The starting design is a 75-residue helical minibinder that rests its first two helices, and part of a third, against a bacterial target, the regulatory protein FmdB zinc ribbon domain-containing protein.

Target sequence: MTTPYHLSYACTECRKSFKRHVNLMEEIPKELSCPDCGKPAINLGRHFKPPKKSDKKQWEKIKFLIDNGFRFQKIRTGSGHHETIPYPETLEEAKEFVEKNKQYAKS

Starting binder sequence: SKELDDYLDVYVREARKAKSVKEIEKVGRLFAQFVEMEYGYIESKRAFRRFMRRVRSGGRLGRRAYRRLRRRANQ

The predicted pose of the binder on its target:
């Protein structure tokens, strides 16, 4: 049985993303080659929605988060782990976010 | 959630097709990685316990795989 599952891969060089069907019975790639430039496009999950290509500030924020180990993975805290930490809206907020949440960063 | 329950069913179905303990363990790792990616670490631990229980009820091979998965989870 084929399970439909699409992940967004983002290329910060080209400021675009693309979706790929993945096989949940195989390892899910952390990156793919960007179809436009060949540089790495990073897996940002199922719900990532890219900002407009012209929104360079948002793409700078996204690159900063990725470079610091945050690929929009869900972060849950609090008693019972029912609280989800929202991702920052601006680059300035992202700088604070990375410092406060270092323990959740991924390689 | 209902979405997570549906994914659990898919992975359990694949584990029941397996012909070795190692194959079942691989399916379990992939399920745990998927749930962690989508729902976070705590949810992945809870979902993995559900996967282990479903695998245990799948016959002799499943019970053997369950014991190995439980030992590793407790270590």
């Amino acid at each position: 049985m084929t399970t439909p599952y699409h992940l967004s891969y983002a290329c910060t060089e080209c400021r675009k993303s693309f979706k790929r069907h993945v096989n949940l019975m195989e390892e899910i790639p952390k990156e793919l080659s960007c179809p436009d430039c060949g540089k790495p496009a990073i897996n940002l999950g199922r719900h990532f929605k890219p900002p407009k290509k012209s929104d360079k500030k948002q793409w700078e924020k996204i690159k900063f988060l990725i470079d610091n180990g945050f690929r929009f993975q869900k972060i849950r805290t609090g008693s019972g782990h029912h609280e989800t930490i929202p991702y920052p809206e601006t680059l300035e907020e992202a700088k604070e976010f990375v410092e406060k949440n270092k323990q959740y960063a991924k390689s | 959630s209902k979405e997570l329950d549906d994914y659990l069913d898919v992975y359990v179905r694949e584990a029941r097709k397996a012909k070795s303990v190692k194959e079942i363990e691989k399916v379990g790792r992939l399920f745990a990685q998927f749930v962690e990616m989508e729902y976070g670490y705590i949810e992945s631990k809870r979902a993995f316990r559900r996967f282990m229980r479903r695998v245990r009820s799948g016959g002799r091979l499943g019970r053997r795989a369950y014991r190995r998965l439980r030992r590793r989870a407790n270590q």

Binder Tyr7, Tyr11, Leu30, Phe34 and Met37 cover a largely nonpolar patch around target Tyr5, Leu24, Met25 and Ile28. Binder Glu3 and Glu38 form salt bridges with target Arg46, and binder Glu43 with target Arg76. All structures and binding changes here are computed, not measured. Each step starts from the incumbent, the best design so far, and only improvements are carried forward.

## Step 1: Tyr11, Arg13 and Phe34

With Y11D, R13F and F34I, would the binder hold the target more firmly?

No, less firmly, by prediction, and no reliable pose emerges. Binder Tyr11 hydrogen-bonds to the backbone of target Leu24, binder Phe34 lies against target Tyr5 and Leu24, and binder Arg13 has no steady partner. Losing both interface rings may uncover the patch, though no substitution can be blamed alone.

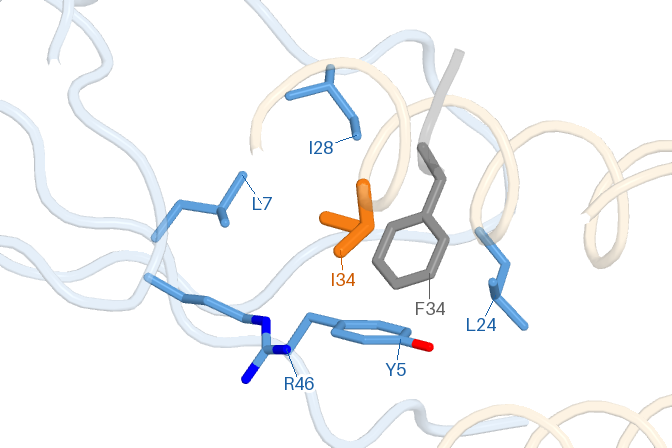
F34I near target Tyr5, Leu24 and Ile28, with the old side chain gray, the new one orange and target residues blue. Only one of the repeated predictions is pictured each time, with dashes for its possible hydrogen bonds; the text goes by what most predictions agree on, which may be fewer bonds.

## Step 2: Glu38

Does E38R improve or worsen binding?

It worsens predicted binding, leaving the placement uncertain. Binder Glu38 hydrogen-bonds to target Tyr5, pairs with target Arg46 and bonds through its backbone to target Lys74. Arginine probably replaces attraction with repulsion at this positively charged site.

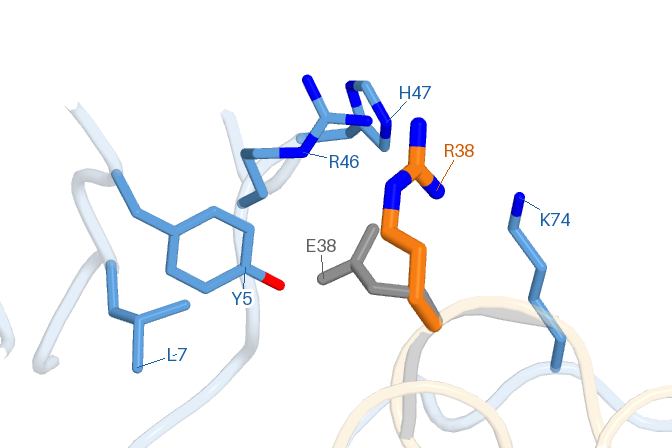
E38R laid onto the earlier pose, near target Tyr5, Arg46 and Lys74.

## Step 3: Ile42

Up, down or flat: where does I42L take binding?

Flat, as computed. Binder Ile42 has no lasting contact, whereas leucine reaches target Tyr104. This and new contacts elsewhere, including a salt bridge from binder Glu3 to target Lys74, bring no clear benefit.

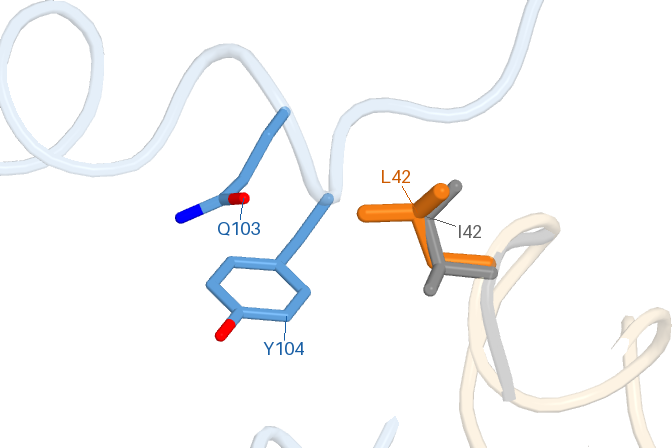
I42L near target Gln103 and Tyr104, with the old binder laid onto the new pose.

## Step 4: Tyr7, Arg13 and Phe34

Is the variant with Y7H, R13M and F34D stronger or weaker than the incumbent?

Weaker, in the prediction, with no dependable pose. Binder Tyr7 and Phe34 both press on target Tyr5 and Leu24, while binder Arg13 makes no steady contact. Burying aspartate there would be costly and histidine offers less nonpolar surface, but their effects are not separated.

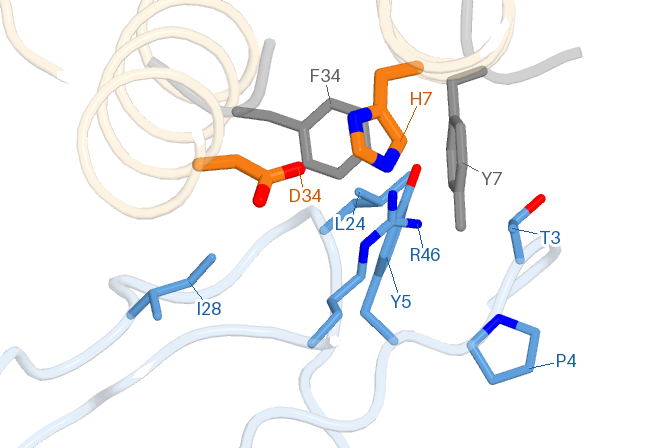
Y7H and F34D near target Tyr5, Leu24 and Arg46.

## Step 5: Leu30

Could you tell me whether L30K makes the binder grip more tightly or more loosely?

More loosely, as modelled, and its position becomes unclear. Binder Leu30 sits against target Met25, Glu26 and Glu27. Lysine might seem to suit the two glutamates, but the result suggests that leucine's nonpolar packing matters more.

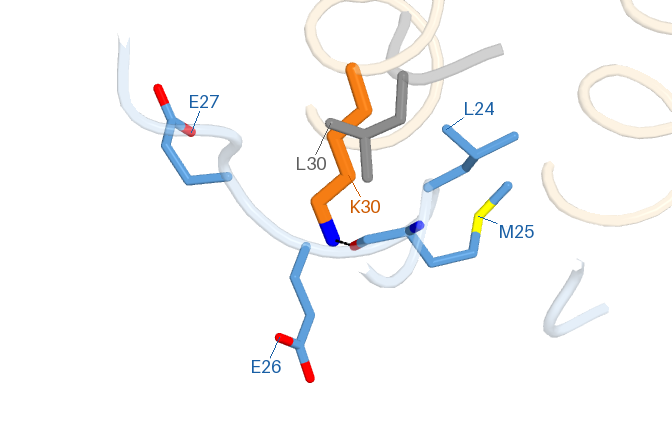
L30K beside target Met25, Glu26 and Glu27.

## Step 6: Phe34

Would F34Y give the binder a firmer hold?

No, the expected hold is about the same. The pose shifts, and the ring keeps target Tyr5 but leaves target Leu24, while binder Gln33 meets target Ile28. The site appears to tolerate a hydroxyl when the aromatic ring remains.

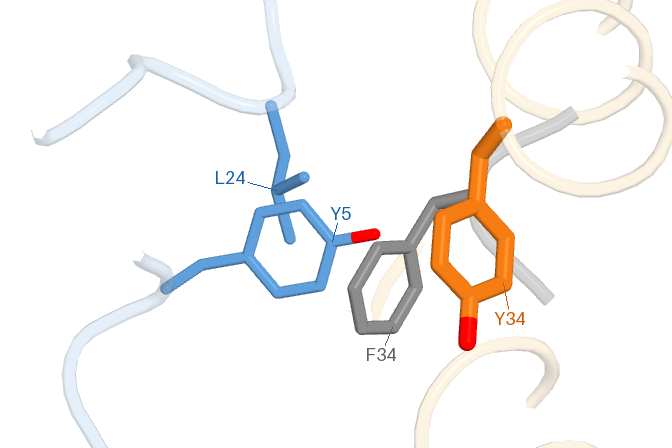
F34Y beside target Tyr5 and Leu24.

## Step 7: Tyr11, Arg13 and Glu14

Do Y11F, R13E and E14R together improve or worsen binding?

Neither; the prediction looks neutral. Binder Phe11 loses tyrosine's hydrogen bond but lies against target Leu24 and Met25. Binder position 14 touches that methionine with either charge, and position 13 stays unengaged. The tyrosine hydroxyl seems dispensable.

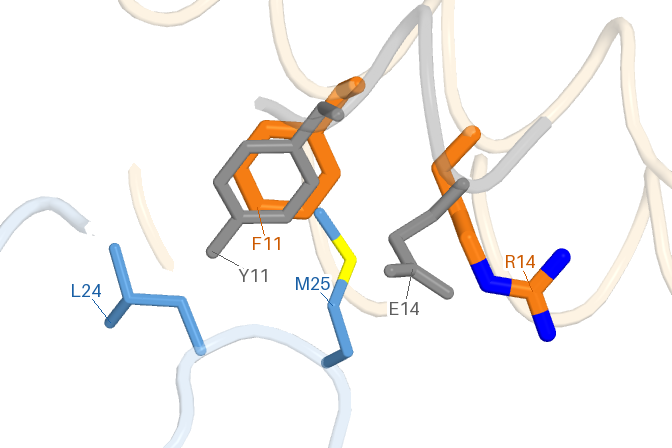
Y11F and E14R beside target Leu24 and Met25.

## Step 8: Glu3

Does binding go up, go down or stay flat with E3Y?

Predicted binding stays flat. The salt bridge to target Arg46 disappears, the new tyrosine finds no steady partner, and binder Tyr7 leaves target Tyr5 and Leu24. Binder Gln33 gains target Ile28, but the contacts do not explain why the losses cost so little.

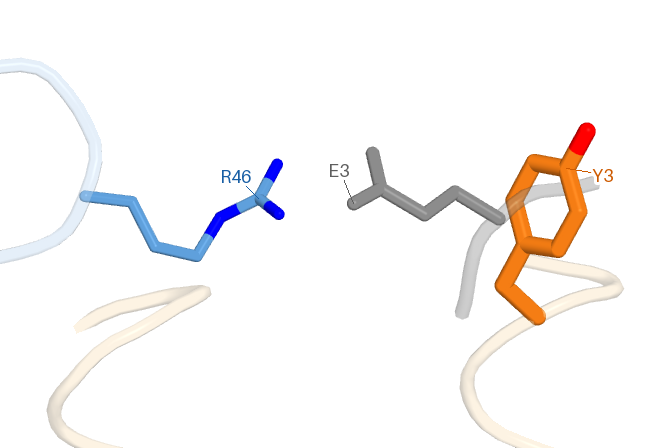
E3Y near target Arg46.

## Step 9: Glu43

Is the E43D variant a stronger or weaker binder than the incumbent?

Stronger, by prediction, and it becomes the incumbent. Both acids pair with target Arg76, but aspartate is one carbon shorter and the pose shifts. Binder Glu3 gains a salt bridge to target Lys74, and the backbones of binder Glu36 and Met37 hydrogen-bond to target Lys106. The benefit may come from this reseating.

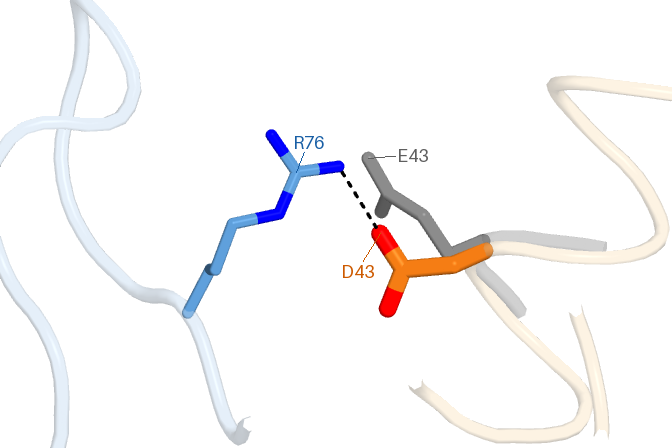
E43D near target Arg76, with the old binder laid onto the new pose.

## Step 10: Leu30, Tyr39 and Phe48

Does the variant with L30Q, Y39R and F48Y bind more tightly or more loosely?

Far more loosely, as computed, with no trustworthy pose. Binder Leu30 touches target Met25 and Glu26, binder Tyr39 rests on target Lys74 and Arg76, and binder Phe48 has no steady target contact. Glutamine may weaken nonpolar packing and arginine may repel its positive neighbours, though neither is tested alone.

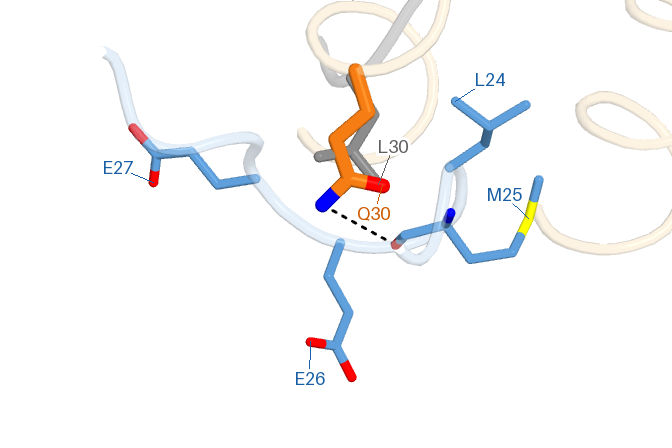
L30Q beside target Met25, Glu26 and Glu27.

## Step 11: Val10

With V10W, would the binder hold on more firmly?

Yes, more firmly in the model, and the substitution is kept. Binder Val10 only grazes target Met25, while tryptophan spreads over target Met1, Leu24 and Met25. Binder Val27 also reaches target Met25. The large ring plausibly covers nonpolar surface that valine leaves exposed.

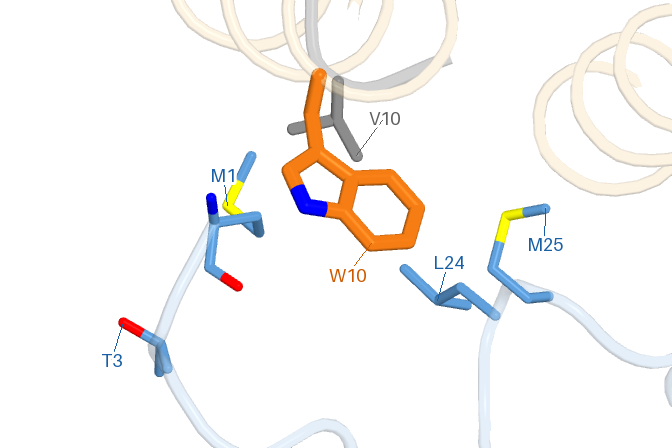
V10W near target Met1, Leu24 and Met25.

## Step 12: Asp43

Can you tell me whether D43E improves or worsens binding?

It greatly worsens predicted binding. With binder Trp10 present, neither acid has a steady target contact. Binder Tyr39 loses target Lys74, and the backbone bonding of binder Glu38 to that lysine changes. The cost may be indirect, but the contacts do not account for its size.

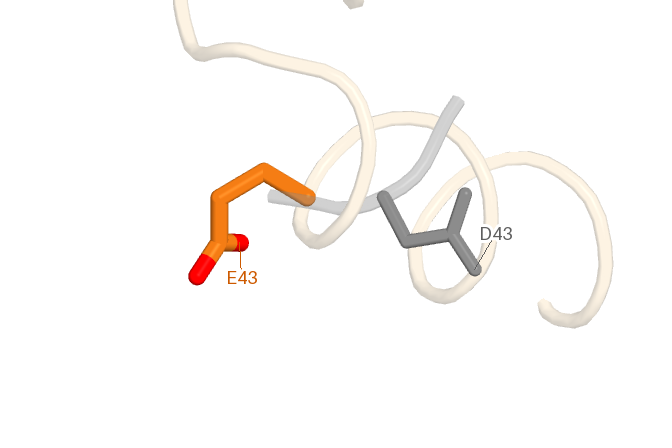
D43E, with the old binder laid onto the new pose and no target residue near enough to draw.

## Step 13: Ala32

Up, down or flat: how does A32S affect binding?

Down, by prediction. Neither side chain steadily touches the target, so the contacts give no explanation. Serine favors helices less than alanine does and might unsettle the binder's second helix.

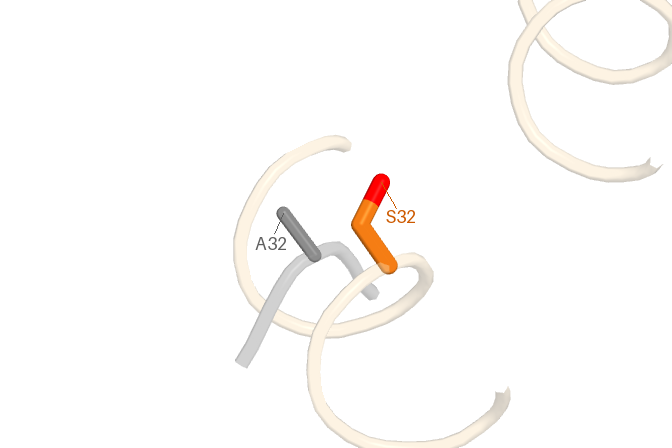
A32S, with no target residue near enough to draw.

## Step 14: Trp10, Glu38 and Tyr39

Do W10M, E38Y and Y39D make a stronger or weaker binder?

A much weaker one, as modelled. Binder Met10 merely brushes target Met25, and binder Tyr38 touches target Arg46 without glutamate's salt bridge or hydrogen bonds. In the shifted pose, binder Asp39 pairs with target Arg46 and hydrogen-bonds to target His47, which apparently cannot repay the combined losses.

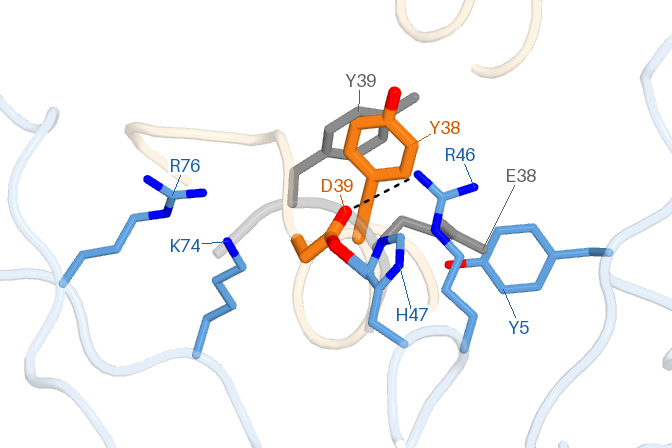
E38Y and Y39D near target Arg46, His47 and Lys74, with the old binder laid onto the new pose.

## Step 15: Asp6

Does the D6L variant bind more tightly or more loosely than the incumbent?

Neither; it is expected to bind about as well. Binder position 6 makes no lasting contact before or after, so the added nonpolar surface seems to go unused.

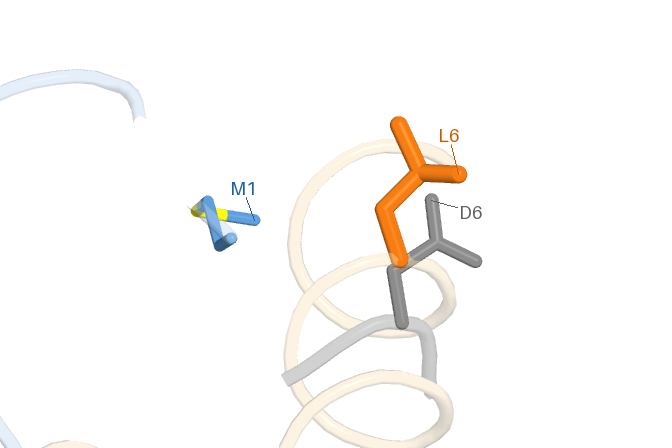
D6L near target Met1.

## Step 16: Tyr7, Tyr11 and Tyr41

Would Y7K, Y11F and Y41E together give a firmer hold?

Yes, the predicted hold is firmer, and all three join the incumbent. Binder Lys7 loses tyrosine's hydrogen bond to target Arg46 but lies along target Tyr5 and Leu24, while binder Phe11 trades a hydrogen bond to that leucine for packing. Binder Glu41 gives up tyrosine's broad contacts, including target Lys74, His81 and Tyr104, and only skims target Ser107.

Elsewhere, binder Gln33 bonds to the backbone of target Glu26, binder Glu36 pairs with target Lys106, and binder Ile42 meets target Tyr104. These gains may outweigh the losses, but no single substitution can take the credit.

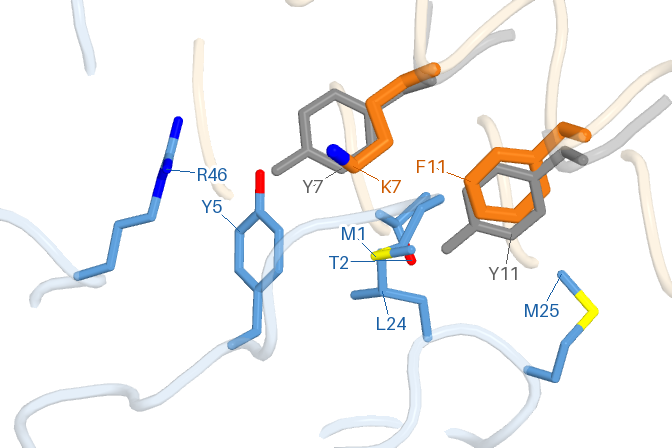
Y7K and Y11F near target Tyr5, Leu24, Met25 and Arg46.

## Step 17: Leu4, Glu38 and Asp43

Do L4N, E38R and D43E improve or worsen binding?

They worsen computed binding. Binder Arg38 keeps its backbone bond to target Lys74 but brings a like charge close to it and loses the salt bridge to target Arg46. Target Arg76 loses its salt bridge from binder position 43 and a faint touch from position 4. Binder Glu3 also loses its salt bridges. E38R and D43E each fare worse alone, so both probably contribute.

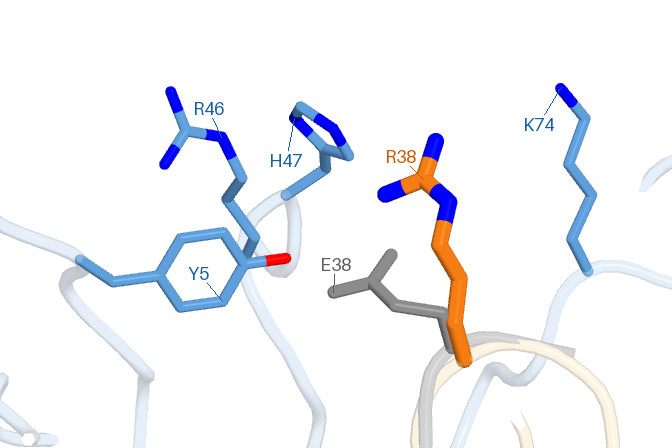
E38R near target Tyr5, Arg46 and Lys74.

## The resulting design

The best design overall comes from step 16. It carries Y7K, V10W, Y11F, Y41E and E43D, and is predicted to bind far better than the start, with a confidently modelled interface.

Final binder sequence: SKELDDKLDWFVREARKAKSVKEIEKVGRLFAQFVEMEYGEIDSKRAFRRFMRRVRSGGRLGRRAYRRLRRRANQ

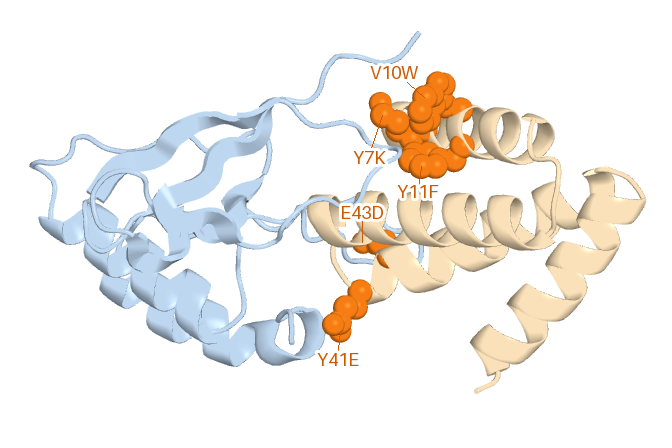
The final complex, with the target pale blue, the binder pale orange and side chains that differ from the start as orange spheres.

Over target Tyr5, Leu24, Met25 and Ile28, the predictions favor nonpolar cover from the binder: tryptophan at 10, aromatic rings at 11 and 34, and leucine at 30, alongside the unvaried Met37. Lysine fits at binder position 7, perhaps through its hydrocarbon stem.

Facing target Arg46, Lys74 and Arg76, they favor glutamate at binder position 38 and the shorter aspartate at 43, with binder Tyr39 lying against the basic side chains. They disfavor arginine at 38, lysine at 30, glutamate at 43 and serine at 32. Removing the ring at 34 or 39 also looks risky, though that evidence comes only from combined substitutions.